# Nanobody variants against a PTS sugar transporter subunit IIBC

A glutamate on a helix, next to a patch of nonpolar side chains, marked the site modelled on PTS sugar transporter subunit IIBC from Eubacteriales. Every statement about binding here rests on a prediction, with structures and outcomes alike computed rather than measured.

Target sequence: MNNIVVICEDINCGNKLQESAKEFNYNIEFEIQNEDTIINEISEKDIKDASAVLFVINKGIEEVNEIERFIDVEYYEVEPCIALENPKQVISEIIADLN

Starting nanobody: EVQLVESGGGLVQPGGSLRLSCAASGRTLSINDMAWYRQAPGKGRELVAGIDGKGGTKYADSVKGRFTISRDNAKNTLYLQMNSLRPEDTAVYYCAASAIKKSRPGNFYPSDMDYWGQGTLVTVSS

Co-folded model of the target and the binder:
């Protein structure tokens, strides 16, 4: 029912966040961006319908490929190492902020 | 592991200046929200100044025009330039950083800060 859209650089970050979100009854759909490659690209509709958008990136948000999908969308950013080390904390903080 | 270490505190006369530094290690915090908080004896911890990943700043009304927050991303260091110091600025000053950045303007609430320094004492006294 509740969805978080994740844009990450590493599938491990996506997987760990997805696993952690289940505890909070949130589903995660994630896209992986590596330089010029996008895997499992998330549509603008799904982005606009999501409860939250989270970027798990080491680069600036302006360097995200096809960033125009996120115009006027509120989002969160976290570094990949934090998402890998403390995925449950990341999800819980976002959910707390939404409510 | 992220560590924040403050320095630059000390005893200064009213009207004087100090520059606080906060050296971050363990991770680059160039896009993270960072802030200075202070806690005077017998009082709660309050925001002094915050800076976001894009360089946007926020200041407590009591320090506007006197304090300047800045960040040197090459050195992974946060600064607070404190001018025209007053006795009421006496406090332990803490550097803090968030792990998660929010796209909307941050209020720099302490509960949003995941990393904290040990603090540096500033005493403004004649």
């Amino acid at each position: 029912m509740n969805n978080i859209v994740v844009i990450c650089e590493d599938i491990n970050c996506g997987n760990k966040l997805q696993e952690s979100a289940k505890e909070f009854n949130y589903n995660i759909e994630f896209e992986i961006q590596n330089e010029d490659t996008i895997i499992n690209e998330i549509s603008e509709k799904d982005i606009k319908d999501a409860s939250a958008v989270l970027f798990v990136i080491n680069k600036g948000i302006e360097e995200v490929n096809e960033i125009e999908r996120f115009i006027d969308v509120e989002y969160y950013e976290v570094e990949p190492c934090i998402a890998l080390e403390n995925p449950k904390q990341v999800i819980s903080e976002i959910i707390a902020d939404l409510n | 592991e992220v560590q924040l270490v403050e320095s630059g505190g000390g005893l200064v006369q009213p009207g004087g200046s100090l520059r606080l530094s906060c050296a971050a290690s363990g991770r680059t915090l160039s896009i993270n929200d960072m802030a200075w908080y202070r806690q005077a004896p017998g009082k709660g911890r309050e925001l002094v100044a915050g800076i976001d990943g894009k360089g946007g700043t926020k200041y407590a009304d009591s320090v506007k025009g006197r304090f300047t927050i800045s960040r040197d991303n090459a050195k992974n260091t946060l600064y607070l330039q404190m001018n025209s110091l007053r006795p009421e600025d006496t406090a332990v000053y803490y550097c803090a950083a968030s792990a998660i950045k929010k796209s909307r303007p941050g209020n720099f609430y302490p509960s949003d800060m995941d990393y904290w320094g040990q603090g540096t004492l500033v005493t403004v006294s004649s």

Numbering is sequential along each chain and follows no antibody scheme. That glutamate was target Glu93, and binder Ile100 lay against it and target Tyr76, Val78 and Val90. The binder's CDR3 paired its backbone with target Tyr75 and Glu77, while its Lys101, Lys102 and Arg104 formed salt bridges. Each variant carried binder mutations and was compared with its parent, the incumbent, meaning the best design so far.

## The CDR3 core and its neighbouring loops

Asn32Ile with Asp114Ile left predicted binding unchanged, and the start remained the incumbent. Ile114 removed a negative charge near target Glu93 and traded a hydrogen bond to target Gln89 for packing against Asn86 and Gln89, changes that may have cancelled out. In CDR1, Ile32 made no lasting contact.

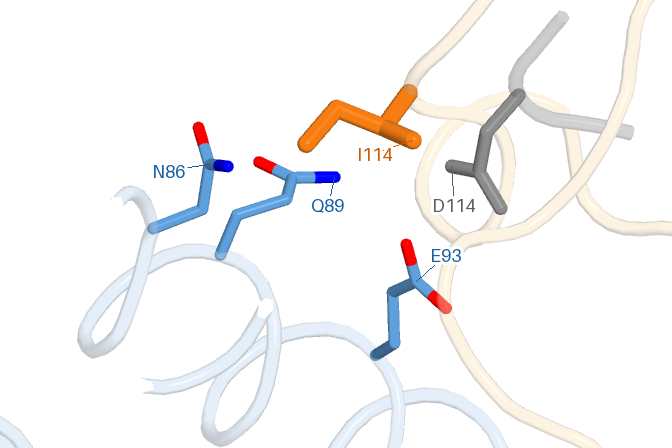
Asp114Ile, with the old side chain in gray, the new one in orange, and target Asn86, Gln89 and Glu93 in blue. These views use one predicted model apiece and draw its polar contacts as dashes; only those that persist from model to model count as bonds in the text.

Ala99Val with Ser103Ile sharply reduced predicted binding. Ala99 had rested on target Ile82, and Ser103 had hydrogen-bonded to the backbone of target Tyr75. Branched side chains may have crowded either spot, but the variant could not be placed reliably.

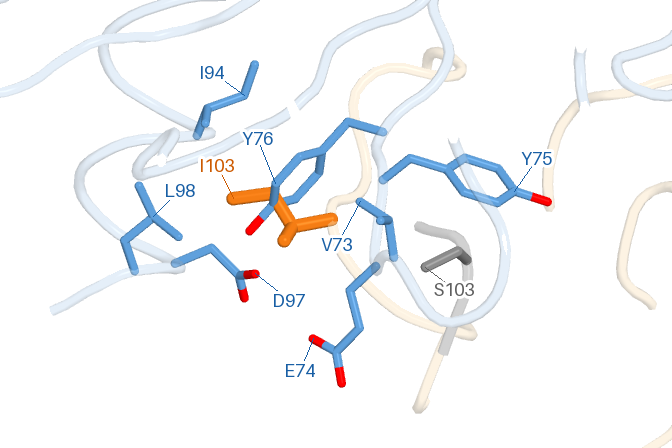
Ser103Ile laid onto the earlier design's pose, near target Glu74, Tyr75 and Tyr76.

Arg27Tyr with Ser103Glu came out behind in the prediction. No dependable pose emerged, but tyrosine could not retain the salt bridges from CDR1 Arg27 to target Glu79 and Glu85. Both mutations also made the binder more negative, which probably suited this acidic site poorly.

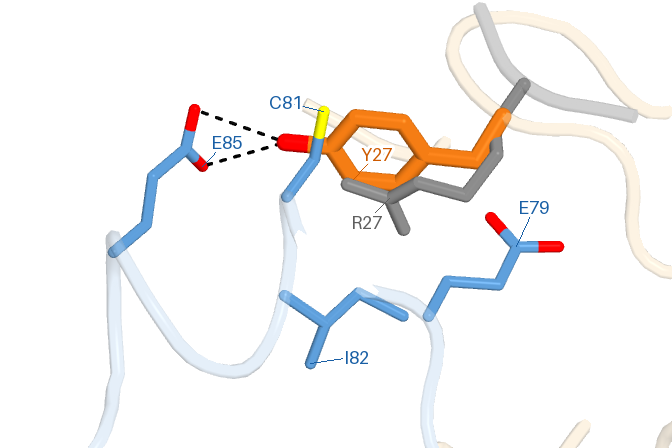
Arg27Tyr beside target Glu79, Cys81, Ile82 and Glu85.

With Lys54Ile and Ile100Phe, predicted affinity fell. Lys54 in CDR2 had only grazed target Tyr75, whereas Ile100 had occupied the nonpolar patch. The ring may have been too bulky there, although the modelled complex was too uncertain to show it.

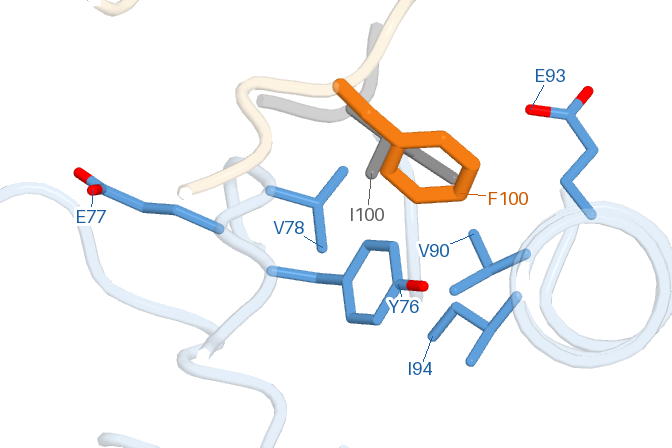
Ile100Phe among target Tyr76, Val78, Val90 and Glu93.

## The strand edge and the helix face

Lys101Arg with Asp112Leu greatly improved predicted binding, and this variant became the incumbent. Arg101 kept the lysine's backbone hydrogen bond and salt bridge with target Glu77. Asp112 had lacked a stable contact, whereas Leu112 lay against target Glu93 and Asp97, and binder Arg104 and Asn107 gained hydrogen bonds nearby. Replacing an acid with a nonpolar group beside an acidic helix plausibly helped, though neither mutation was tested alone.

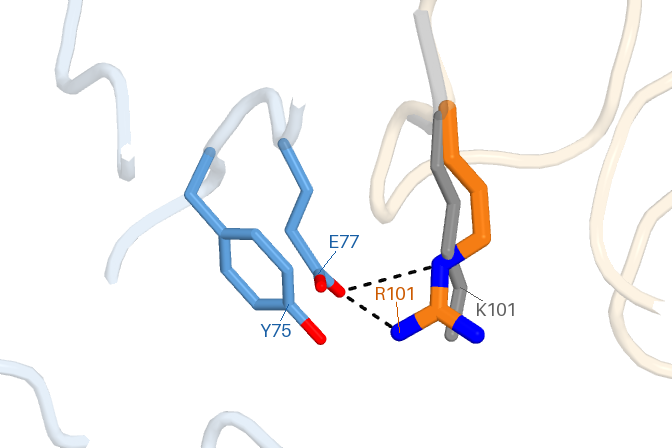
Lys101Arg beside target Tyr75 and Glu77.

Lys102Asn with Ser103Leu made the modelled interaction much weaker. Lys102 had lain against target Tyr76 and formed a salt bridge with Asp97, which neutral asparagine could not do. Leucine also lacked the hydroxyl that had bonded to the target Tyr75 backbone. With no reliable pose, both explanations remained inferences.

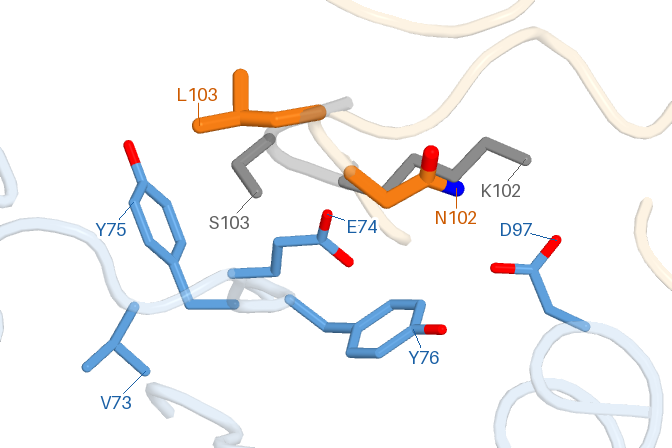
Lys102Asn and Ser103Leu near target Tyr75, Tyr76 and Asp97.

Arg101Asn, Arg104Lys and Asp114His together were expected to reduce affinity. Asn101 held target Glu77 through hydrogen bonds but had no salt bridge. Lys104 kept the bridge to target Asp97 while losing the one to Glu74 and the hydrogen bond to Tyr76. These losses apparently outweighed the new contact between His114 and target Gln89.

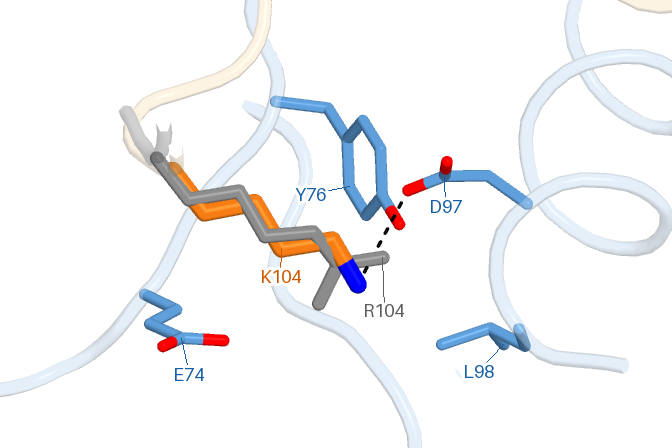
Arg104Lys with target Glu74, Tyr76 and Asp97.

Ile31Arg, Ser103Arg and Asp114Ser raised predicted affinity and were all carried forward. Arg31 brought a previously idle CDR1 position into a salt bridge with target Glu77, while binder Arg101 now paired with target Glu79. Ser114 hydrogen-bonded to target Glu93, where aspartate had presented a like charge, and the backbones of binder Ala99 and Ile100 bonded to it too. Arg103 reached the backbone of target Val73 but gave up the backbone pairing with Tyr75, so it need not have contributed to the gain.

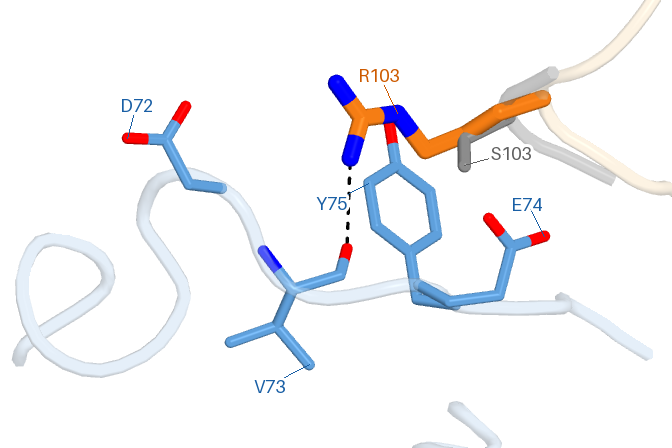
Ser103Arg beside target Asp72, Val73, Glu74 and Tyr75.

Ala99Asn, Arg101His and Tyr115Met finished about level in the prediction and were not kept. Asn99 added hydrogen bonds to target Gln89 and Glu93. Perhaps offsetting this, His101 made a hydrogen bond in place of the salt bridge to target Glu79, and Met115 lost the tyrosine's bond to target Asn86.

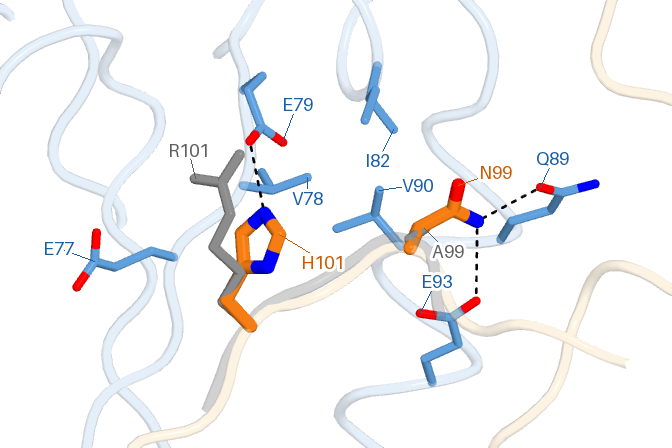
Arg101His and Ala99Asn with target Glu77, Glu79, Gln89 and Glu93.

## The nonpolar patch and its acidic rim

Ile100Leu, Leu112Ile and Tyr115Phe reduced predicted binding. Leu100 no longer touched target Val78, and Phe115, lacking a hydroxyl, rested against target Asn86 without a hydrogen bond. Ile112 kept the same partners as leucine, so the other two mutations seemed likelier causes.

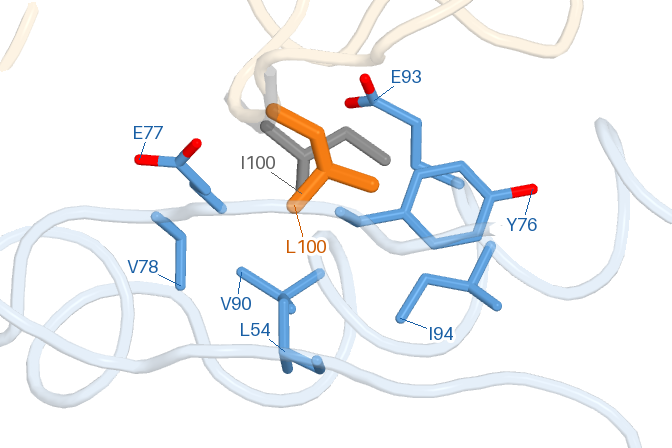
Ile100Leu among target Tyr76, Val78, Val90 and Ile94.

Predicted affinity fell steeply with the next variant's Ser98Lys, Ile100Asn and Arg103Tyr. Ser98 had scarcely reached target Glu93, while Arg103 had contacted target Val73 and Tyr75. Putting polar Asn100 into the nonpolar patch was a plausible cost, but there was no trustworthy pose to confirm it.

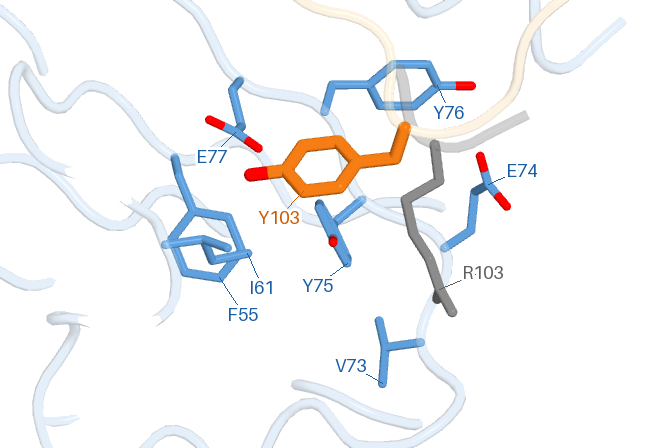
Arg103Tyr laid onto the earlier design's pose, near target Val73, Glu74 and Tyr75.

Arg101Asn with Arg104Ser came out far behind in the prediction. Asn101 kept only the backbone bond to target Glu77, and the salt bridges to target Glu79, Glu74 and Asp97 all disappeared. The milder loss when Asn101 accompanied Lys104 suggested that a positive charge at 104 mattered, although those variants also differed elsewhere.

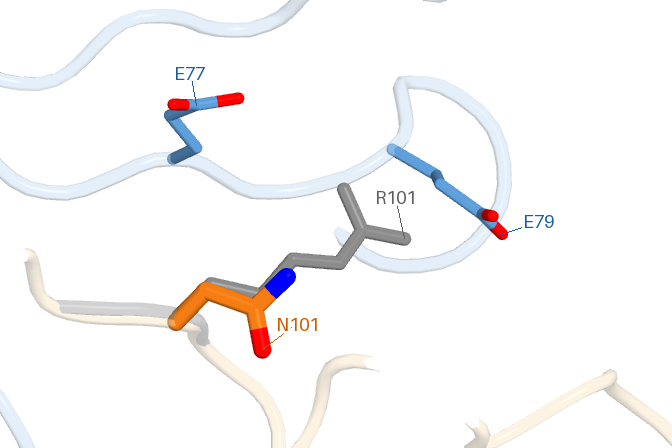
Arg101Asn beside target Glu77 and Glu79.

Lys102Arg with Ser114Asp greatly weakened the modelled interaction. Arg102 preserved the lysine's contacts with target Tyr76 and Asp97. Asp114, however, returned a negative charge beside target Glu93, which lost its hydrogen bonds to binder positions 99, 100 and 114. Repulsion there was the likelier explanation.

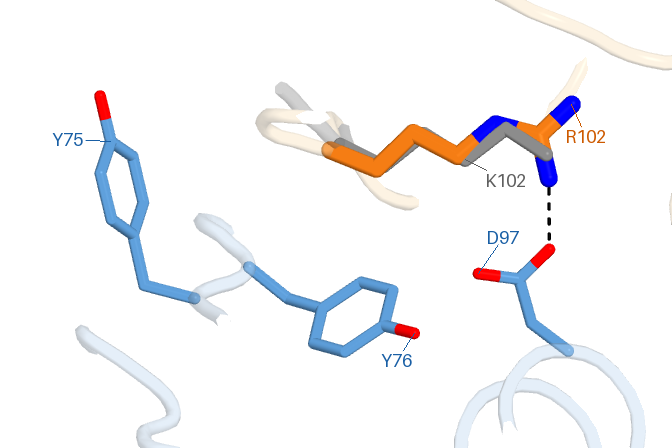
Lys102Arg with target Tyr75, Tyr76 and Asp97.

## The backbone pairing and the base of CDR3

Arg103Ser with Ser114Asn left predicted affinity about the same, and the incumbent stayed. Ser103 recovered the backbone pairing with target Tyr75 in exchange for the bond to Val73. Asn114 still hydrogen-bonded to target Glu93 through its side chain, though no longer through its backbone.

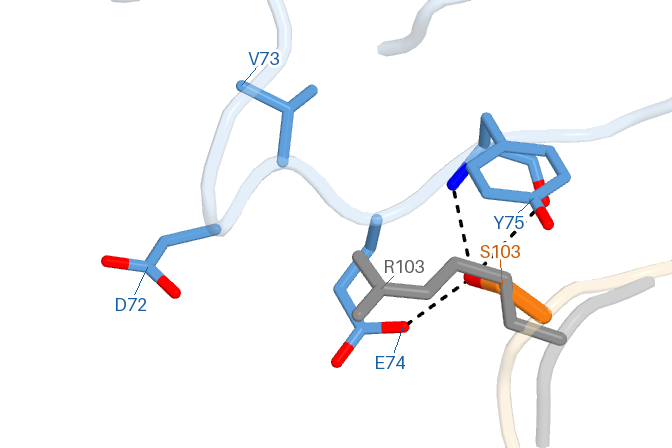
Arg103Ser beside target Val73, Glu74 and Tyr75.

Thr28Asn with Arg103Ser improved predicted binding, giving a new incumbent. Ser103 again paired with target Tyr75, this time with Ser114 retained. Position 28 in CDR1 only brushed target Glu79 before and after, so the contacts did not settle whether Asn28 contributed.

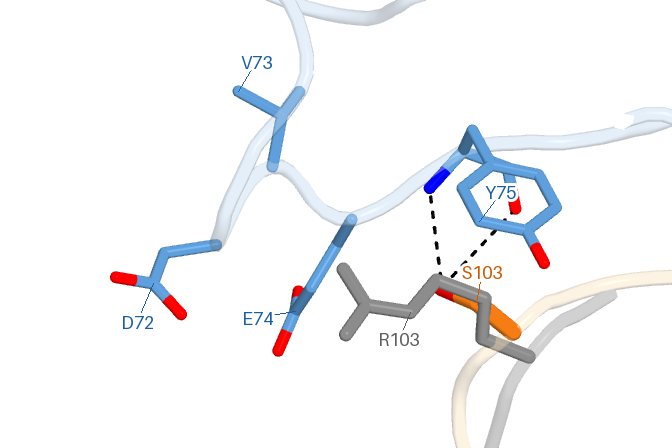
Arg103Ser with target Asp72, Val73, Glu74 and Tyr75.

Asn28Asp, Ile100Tyr and Arg101Thr were expected to reduce affinity severely. The variant had no dependable placement on the target. A large ring in the nonpolar patch, the loss of the Arg101 salt bridge to target Glu79, and a new acid near that same glutamate could each have hurt.

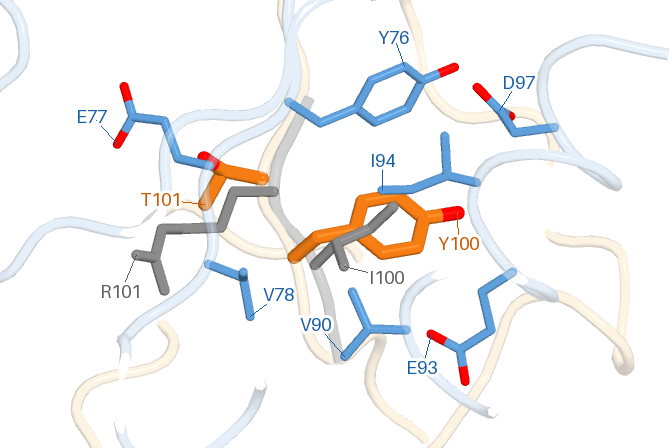
Ile100Tyr and Arg101Thr near target Tyr76, Glu77, Val78 and Glu93.

With Arg104Ser and Met113Gly, predicted binding dropped sharply. Ser104 still touched target Glu74 but lost the salt bridges to Glu74 and Asp97 and the hydrogen bond to Tyr76. This again pointed to Arg104, though glycine at the marginal position 113 may also have loosened the loop.

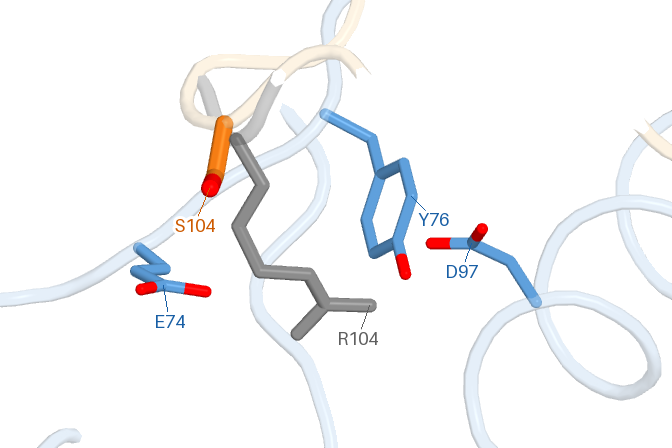
Arg104Ser with target Glu74, Tyr76 and Asp97.

Ser98Pro with Met113Phe weakened the modelled interaction. Both positions only skimmed target Glu93 before and after, so their own contacts explained little. Binder Ile100 lost contact with target Val78, perhaps through a change in loop shape.

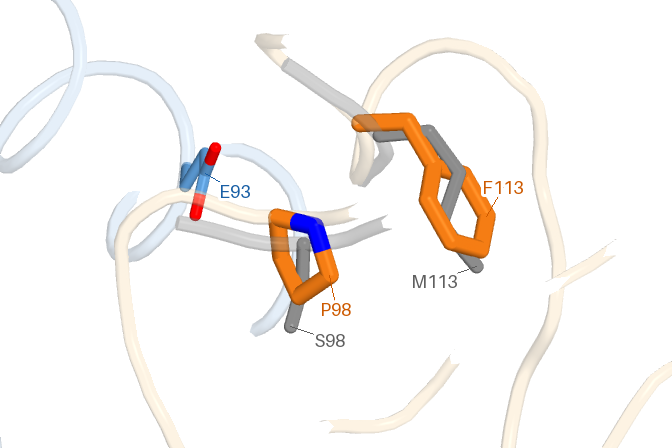
Ser98Pro and Met113Phe near target Glu93.

Ser98Asn, Ile100Thr and Arg101Asp lowered predicted affinity by a wide margin. The binder shifted, leaving Thr100 against target Glu74, away from the nonpolar patch, and Asn98 without a stable partner. Asp101 lost both the backbone bond to target Glu77 and the salt bridge to Glu79, as might be expected of an acid placed among acids.

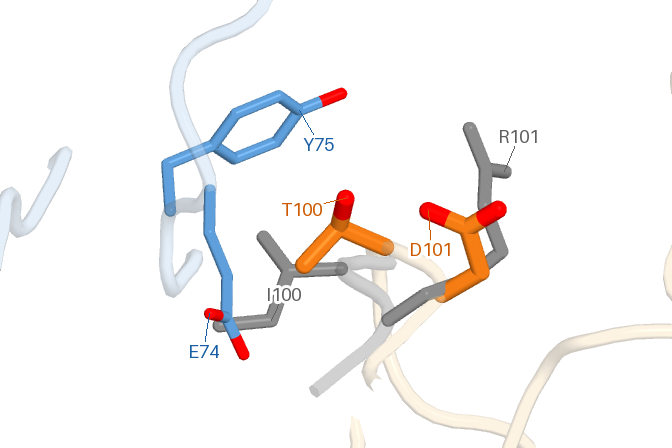
Ile100Thr and Arg101Asp near target Glu74 and Tyr75, with the old binder laid onto the new pose.

## The whole interface

The best design overall carried Thr28Asn, Ile31Arg, Lys101Arg, Asp112Leu and Asp114Ser, with position 103 back at serine. It came out far ahead of the start in the prediction, and its interface was modelled with confidence.

Final nanobody: EVQLVESGGGLVQPGGSLRLSCAASGRNLSRNDMAWYRQAPGKGRELVAGIDGKGGTKYADSVKGRFTISRDNAKNTLYLQMNSLRPEDTAVYYCAASAIRKSRPGNFYPSLMSYWGQGTLVTVSS

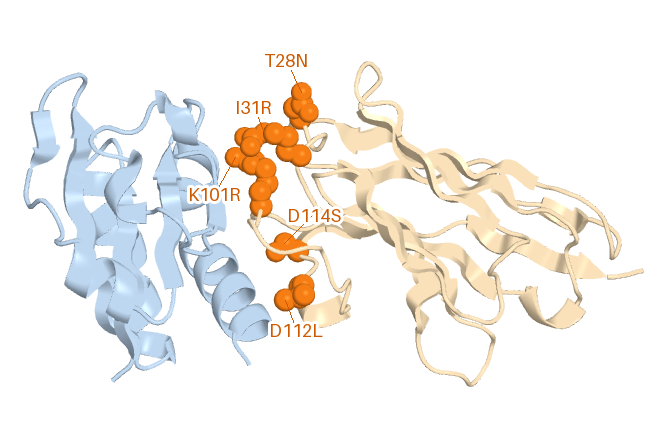
The final complex, with the target in pale blue, the binder in pale orange, and side chains that differ from the start as orange spheres.

The predictions favored a CDR3 that set Ile100 against target Tyr76, Val78, Val90 and Ile94 and paired the backbone of positions 101 and 103 with target Glu77 and Tyr75. Serine suited that pairing at 103, although arginine was tolerated. Around this core they favored positive binder side chains: Arg27 and Arg101 facing target Glu79, Arg31 facing Glu77, Lys102 facing Asp97, and Arg104 spanning Glu74 and Asp97. Along the target helix, they preferred nonpolar leucine at 112 and a small, neutral hydrogen-bonding residue at 114.

The predictions argued against adding acids near the target's carboxylates, especially at 101 and 114, and against removing the positive charge at 102 or 104. Every variant that replaced Ile100, whether with an aromatic residue, a polar one or leucine, also fell behind. Because mutations always came in groups, these preferences for individual positions remained inferences.